# Side-chain substitutions in a minibinder against an Apibacter DUF4168 protein

The helical site on the DUF4168 domain-containing protein from Apibacter posed a mixed chemical problem. Aromatic rings lay among charged, mostly acidic side chains, so a binder had to cover nonpolar surface while accommodating groups that prefer water.

Target sequence: MQSFKTYFHIFLLLASFSISYAQNNNSYIPEEITENQLNKLDEDLNLDDFQKFELHEFILEKTIKLKNAMDKGIDDGELRFLMENHNREIDFKLKEVLSTEQYNKYLQLKRDRAINQNHKKKKKKKSSK

Starting 84-residue minibinder: MEKRREEQKERFRETVENMKEKFELEDDEEMMEILYDDSLSYEELLKKLKDYLEKKEKNDPNFSPNEKKLLKFVRFMRSRFLKE

Structure prediction before any mutation:
């Protein structure tokens, strides 16, 4: 836990997954995770039905693969590697499926989130003094 | 509700036309008769088109990978409709 980016990522995962795990959900549910990710992409980018179809198939497949790897019991380093690879594969698929305008907006939103993380890191560091 | 369903049906028709062009699907008059049958509700259209393409896949040795992609799309749209 050496960066605010990692810490913020952990908080987002805890908010998304911990309620399900804490309430004794026996299975990680790839379909629900896929629908949530697809809904966020649609909200941000106004996907058409064919784009939703293509992304749903791809994200679900990759989410199942990730769940299977996690179920086998992996250490933190391997999990980080698999998550980074998972995210990279999704970015490549988005570039293939999205229009140029949608993909540029996607990149802009990612950049904006990274900038906001820096401002929160500076603000948090300032207030802890 | 019926206006919303008619708009969904029209957008679905547009998407299928775009897929036909993008994937260079051959003319299929029976499929197009189903797609543009105004007597069908959106739910009936999705089911009838799904049934037609499944029958074609089973019976037509020339059923292409692009036609299979269309069938998968129809199944996806029907599945989402039933969840509403």
């Amino acid at each position: 836990m050496q960066s605010f980016k990692t810490y913020f990522h952990i908080f987002l995962l805890l908010a998304s997954f911990s309620i399900s795990y804490a309430q004794n959900n026996n299975s990680y549910i790839p379909e629900e995770i896929t629908e949530n990710q697809l809904n966020k992409l649609d909200e941000d980018l106004n996907l058409d039905d064919f784009q939703k179809f293509e992304l749903h198939e791809f994200i679900l497949e990759k989410t199942i693969k990730l769940k299977n790897a996690m179920d086998k019991g992996i250490d933190d380093g391997e999990l980080r590697f698999l998550m980074e690879n998972h995210n990279r594969e999704i970015d490549f698929k988005l570039k293939e499926v999205l229009s140029t305008e949608q993909y540029n907006k996607y990149l802009q939103l990612k950049r904006d989130r990274a900038i906001n993380q820096n401002h929160k890191k500076k603000k948090k560091k300032k207030s802890s003094k | 509700m019926e206006k919303r369903r008619e708009e969904q049906k029209e957008r679905f028709r547009e998407t299928v036309e775009n897929m036909k062009e993008k994937f260079e699907l051959e003319d299929d008059e029976e499929m197009m008769e189903i797609l543009y049958d105004d007597s069908l509700s959106y739910e009936e259209l999705l089911k009838k088109l799904k049934d037609y393409l499944e029958k074609k896949e089973k019976n037509d040795p020339n059923f292409s990978p692009n036609e299979k992609k269309l069938l998968k799309f129809v199944r996806f749209m029907r599945s989402r409709f039933l969840k509403e």

All structures and binding outcomes were computed from models of the complex, and none was measured.

Initially, Met19 and Phe23 in binder helix 1 rested against target Phe50. In binder helix 4, Lys69, Lys72, Phe73 and Phe76 surrounded target Phe53, and Met77 touched target Asp49. Salt bridges joined binder Lys69 to target Glu54 and binder Arg80 to target Glu35. Each candidate carried substitutions in the incumbent, the best binder so far.

## Candidate 1

The thing to know about arginine in place of Lys72 was that it strengthened the predicted interaction. Arginine kept the contact with target Phe53 and added a salt bridge to target Glu57, probably through its longer reach. This candidate became the incumbent.

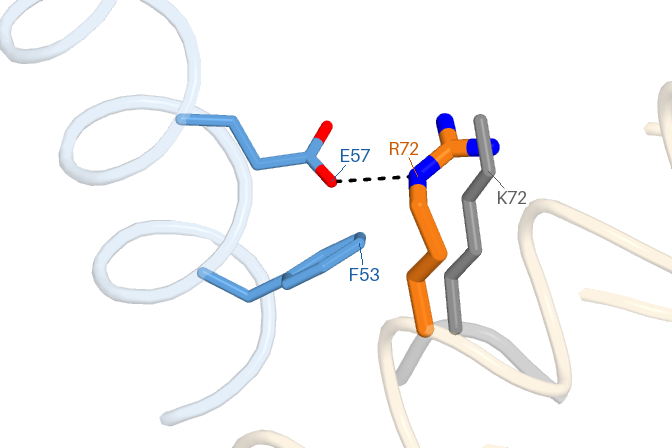
Arginine (orange) in place of Lys72 (gray), with target Phe53 and Glu57 (blue). Dashes in these pictures mark polar contacts in a single prediction; the description keeps to bonds found in a majority of the models.

## Candidate 2

For asparagine in place of Lys69, the consequence was much worse predicted binding. The short, neutral amide lost the salt bridge to target Glu54 and only grazed target Phe53, suggesting that lysine's length and charge both mattered.

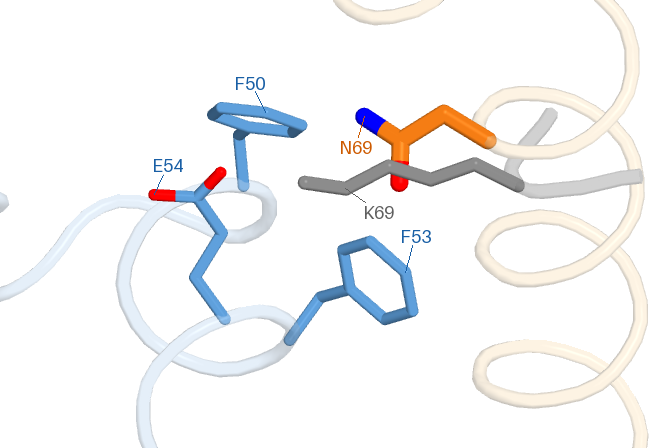
Asparagine in place of Lys69, with target Phe50, Phe53 and Glu54.

## Candidate 3

Tryptophan in place of Arg11, with lysine in place of Thr15, registered a large predicted regression. In helix 1, Arg11 had lacked a steady target contact, and Thr15 had only brushed target Phe50. The candidate could not be placed reliably, leaving the loss unexplained.

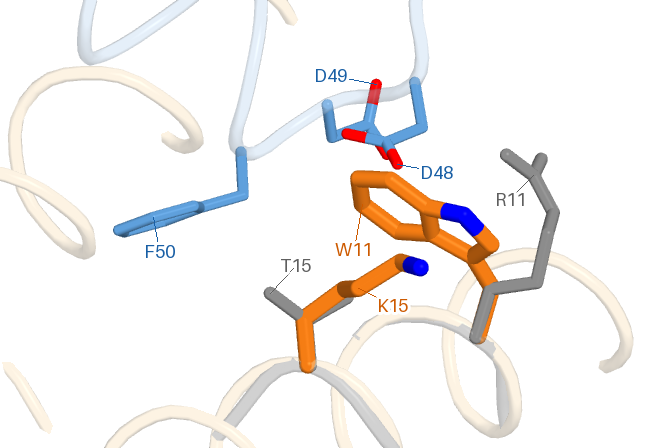
Tryptophan and lysine in place of Arg11 and Thr15, laid onto the incumbent's pose beside target Asp48, Asp49 and Phe50.

## Candidate 4

Aspartate in place of Glu33 left the predicted interaction about the same. Neither acid at this helix 2 position engaged the target steadily, and the incumbent stayed.

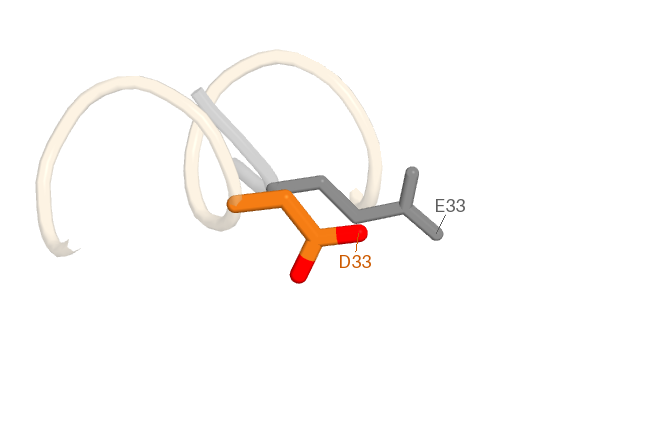
Aspartate in place of Glu33, with no target residue nearby.

## Candidate 5

With aspartate in place of Thr15 and glutamate in place of Phe73, predicted binding worsened. Phe73 had touched target Phe50 and Phe53, whereas glutamate reached only Phe53. The binder shifted: its Gln8, Arg11 and Asp15 took over from Met19 and Phe23 against target Phe50, Arg11 paired with target Asp48, and Phe76 left target His56. The new contacts apparently did not repay the lost nonpolar packing.

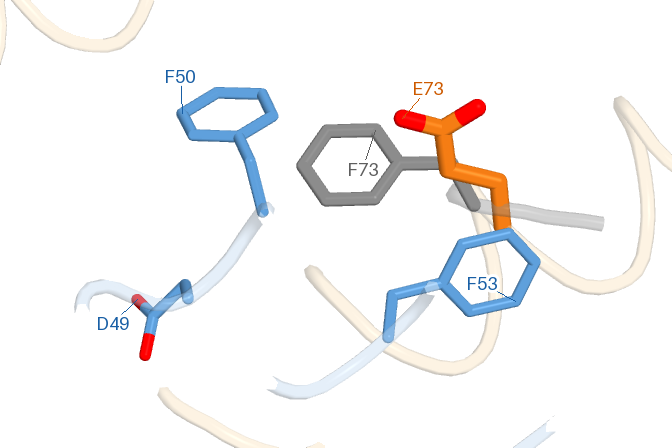
Glutamate in place of Phe73, with target Asp49, Phe50 and Phe53.

## Candidate 6

Histidine in place of Arg72 marked a steep predicted decline from the incumbent. It still met target Phe53 but lost the salt bridge to target Glu57, plausibly because histidine is shorter and mostly uncharged.

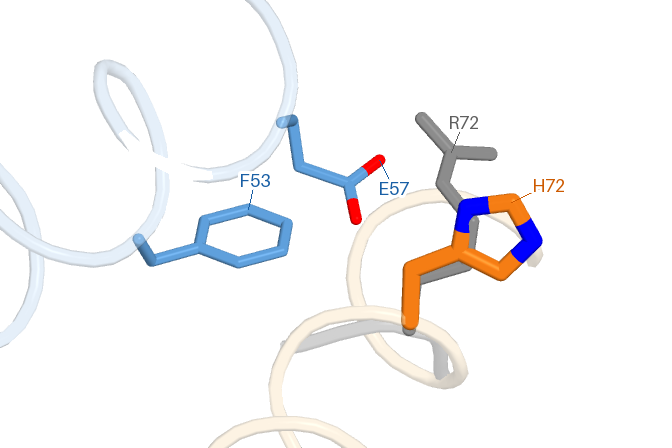
Histidine in place of Arg72, with target Phe53 and Glu57.

## Candidate 7

Alanine in place of Arg11, with histidine in place of Phe76, greatly weakened the modelled interaction. Position 11 had no steady contact either way. Phe76 had spanned target Lys52, Phe53 and His56, but the smaller, more polar ring kept only Phe53. As the binder shifted, its Arg72 paired with target Glu54, Lys69 left target Phe53, and Arg80 lost target Glu35. Neither substitution was tested alone.

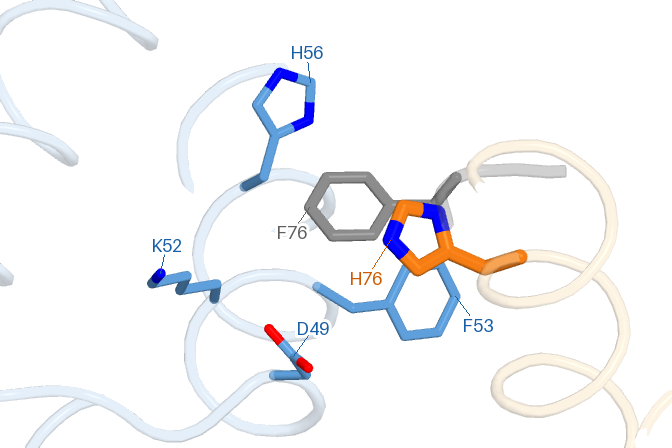
Histidine in place of Phe76, with target Lys52, Phe53 and His56.

## Candidate 8

For lysine in place of Arg11 and tyrosine in place of Phe73, the result was poorer predicted binding. Position 11 remained unengaged, and tyrosine preserved the contacts with target Phe50 and Phe53, so contacts did not explain the loss. Burying a hydroxyl may have been costly, but that substitution was not isolated.

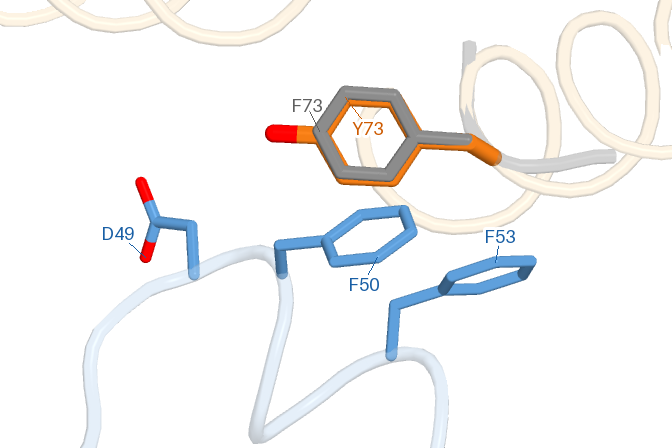
Tyrosine in place of Phe73, with target Asp49, Phe50 and Phe53.

## Candidate 9

Isoleucine in place of Phe23, with leucine in place of Phe73, fell far behind the incumbent in the predictions. Both positions lost target Phe50, although leucine retained target Phe53. Together, the smaller aliphatic groups seemed unable to cover the same surface.

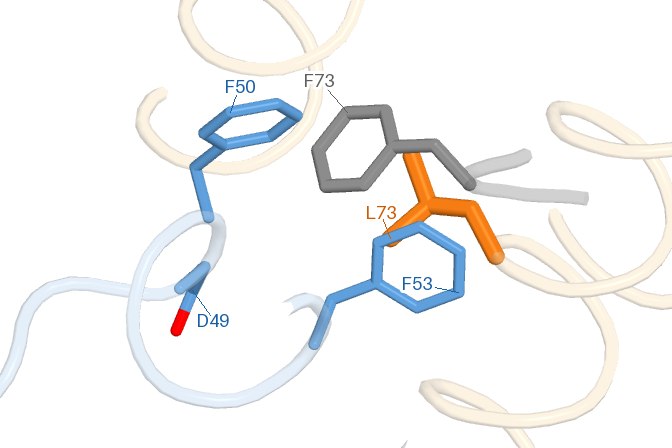
Leucine in place of Phe73, with target Asp49, Phe50 and Phe53.

## Candidate 10

The main finding for isoleucine in place of Met19 and glutamate in place of Arg72 was a much weaker predicted interaction. The positions still touched target Phe50 and Phe53, respectively. However, glutamate put a negative charge beside target Glu57, arginine's former partner, and binder Lys69 lost its bridge to target Glu54. Repulsion was a likely contributor, though isoleucine's share was unknown.

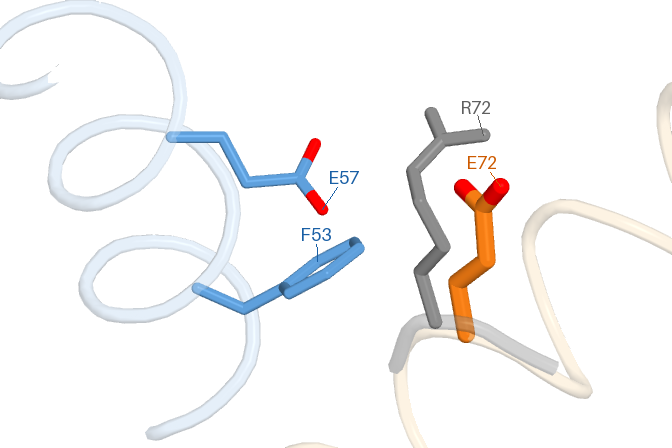
Glutamate in place of Arg72, with target Phe53 and Glu57.

## Candidate 11

With lysine in place of Arg72 and valine in place of Phe76, predicted binding deteriorated sharply. The arginine that had reached target Glu57 and the ring that had spanned target Lys52, Phe53 and His56 were both gone. No dependable arrangement emerged, so the new contacts were unknown.

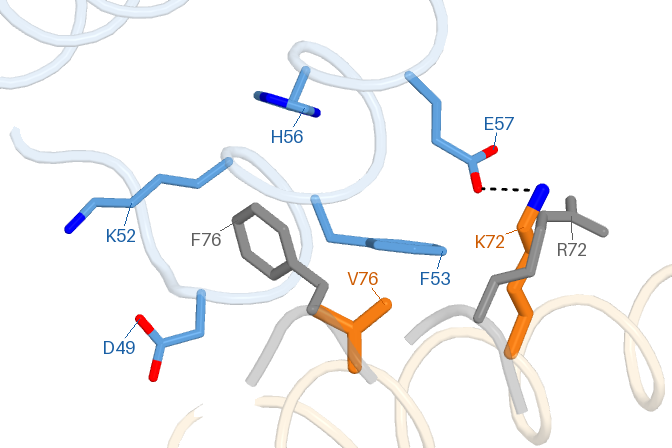
Lysine and valine in place of Arg72 and Phe76, with target Lys52, Phe53, His56 and Glu57.

## Candidate 12

Serine in place of Met1, with proline in place of Glu26, registered a predicted improvement. Neither loop position touched the target steadily before or after, so contacts offered no explanation. Proline may have stiffened its loop, but the effects were not separated. Both substitutions joined Arg72 in the new incumbent.

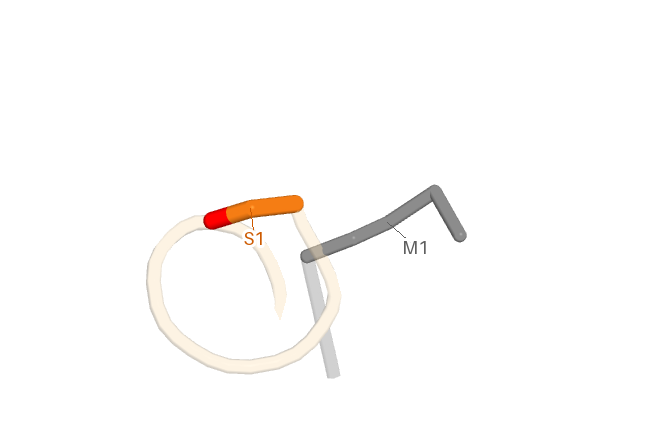
Serine in place of Met1, with no target residue nearby.

## Candidate 13

Leucine in place of Met31 left the modelled interaction essentially alone. This helix 2 position had no lasting target contact with either side chain, and methionine was retained.

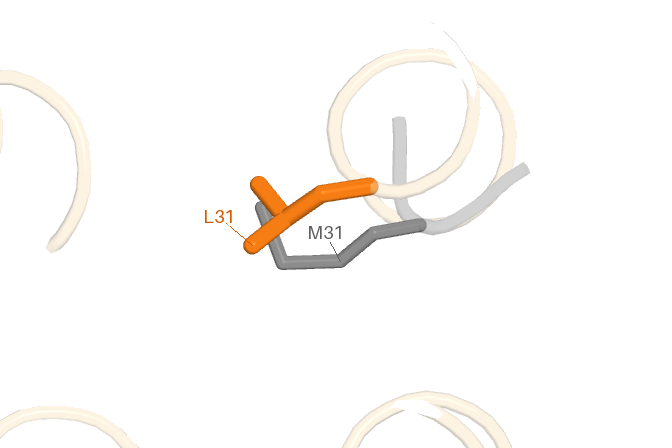
Leucine in place of Met31, with no target residue nearby.

## Candidate 14

With threonine in place of Leu45, predicted binding roughly held. Neither residue engaged the target steadily from helix 3, and the substitution was not kept.

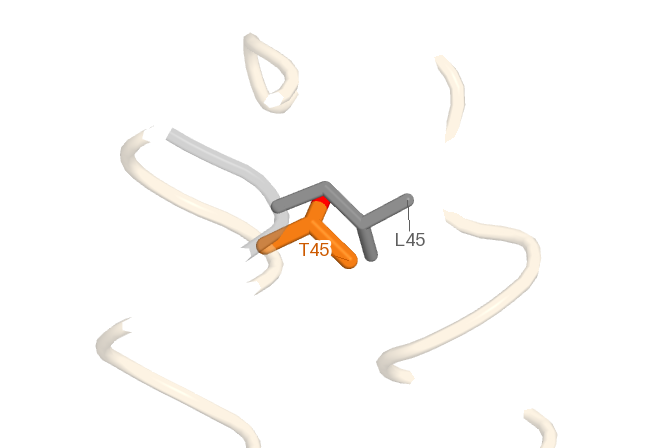
Threonine in place of Leu45, with no target residue nearby.

## Candidate 15

Threonine in place of Leu45, with tyrosine in place of Phe76, marked a predicted regression. The ring still met target Lys52, Phe53 and His56, but binder Arg80 now lay near the likewise positive target Lys52. Because threonine alone had been neutral, tyrosine's added hydroxyl was the likelier cause.

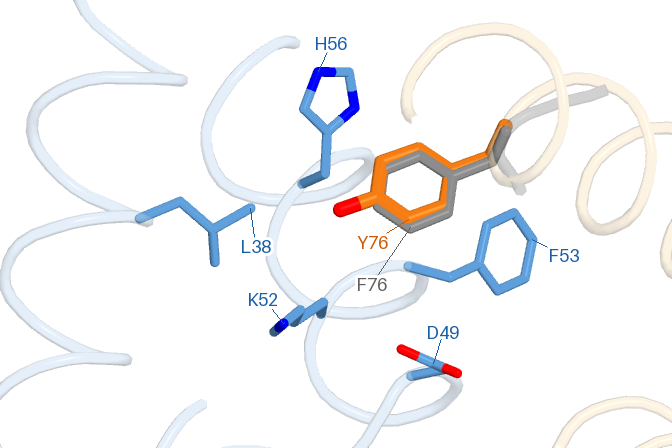
Tyrosine in place of Phe76, with target Lys52, Phe53 and His56.

## Candidate 16

The point to note about histidine in place of Phe73 was that it severely weakened the predicted interaction. The incumbent's phenylalanine lay against target Asp49 and Phe53, whereas this candidate had no trustworthy placement. A smaller, polar ring evidently suited the position poorly.

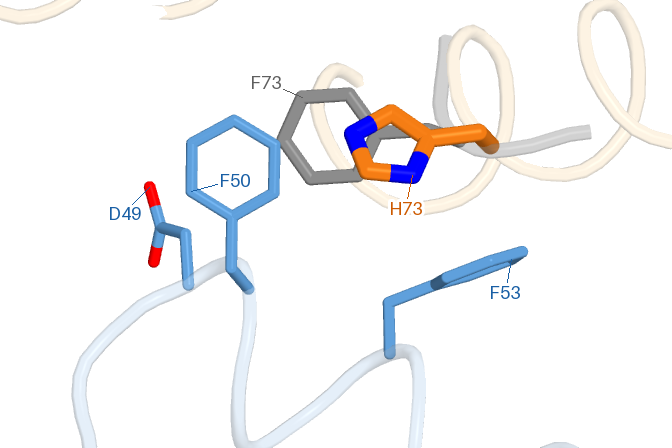
Histidine in place of Phe73, with target Asp49, Phe50 and Phe53.

## Candidate 17

For lysine in place of Met77, the consequence was far worse predicted binding. Lysine kept methionine's contact with target Asp49 and even formed a salt bridge to it, so contacts did not account for the loss. Stripping water from the charges may have cost more than pairing returned.

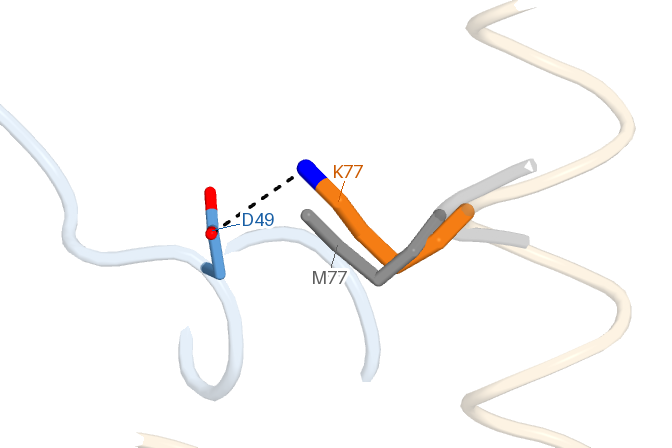
Lysine in place of Met77, with target Asp49.

## Candidate 18

Histidine in place of Tyr52, with tyrosine in place of Phe76, was a predicted step down from the incumbent. Binder position 52, in helix 3, remained without steady contact, and Tyr76 preserved the contacts with target Lys52, Phe53 and His56. Contacts gave no explanation, but the echo of candidate 15 cast suspicion on the hydroxyl.

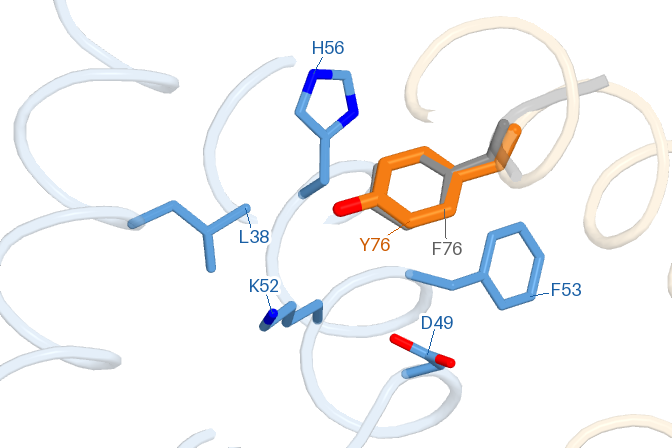
Tyrosine in place of Phe76, beside target Lys52, Phe53 and His56.

## Candidate 19

Methionine in place of Phe76 greatly weakened the computed interaction, and the binder's position became uncertain. A flexible nonpolar chain apparently could not replace the flat ring against target Lys52, Phe53 and His56.

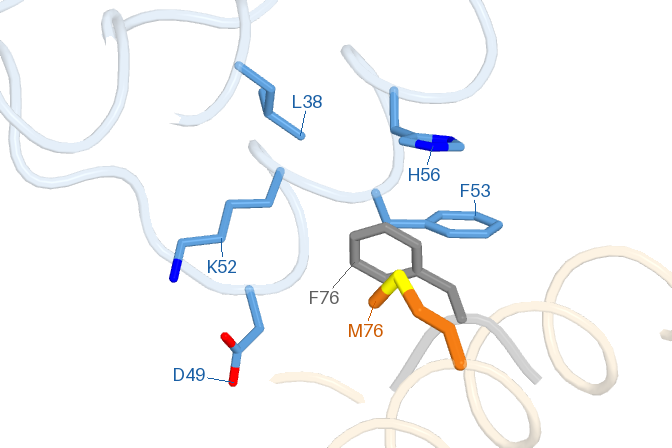
Methionine in place of Phe76, with target Lys52, Phe53 and His56.

## The final design and the target's preferences

Candidate 12 was best overall, carrying serine in place of Met1, proline in place of Glu26 and arginine in place of Lys72. Its predicted binding was far better than the starting design's, and its interface was modelled with confidence.

Final sequence: SEKRREEQKERFRETVENMKEKFELPDDEEMMEILYDDSLSYEELLKKLKDYLEKKEKNDPNFSPNEKKLLRFVRFMRSRFLKE

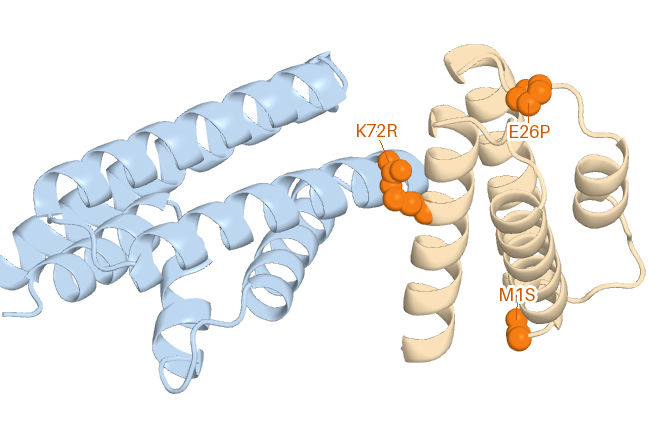
The final complex, with the target pale blue, the binder pale orange and the substituted side chains as orange spheres.

The predictions favored nonpolar cover for target Phe50 and Phe53, bordered by positive charges. Phenylalanine was preferred at binder positions 73 and 76, and methionine over lysine at 77. Binder Met19 and Phe23 covered target Phe50, although neither was varied alone. Long cationic side chains suited the border: binder Lys69 for target Glu54, Arg72 for target Glu57 and the unvaried Arg80 for target Glu35. Away from the interface, binder Ser1 and Pro26 were favored as a pair.

The predictions argued against short, neutral side chains at binder positions 69 and 72, and against an acid facing target Glu57. Every candidate with a polar, hydroxylated or aliphatic replacement at 73 or 76 fared worse, and a new salt bridge at 77 did not make up for losing methionine.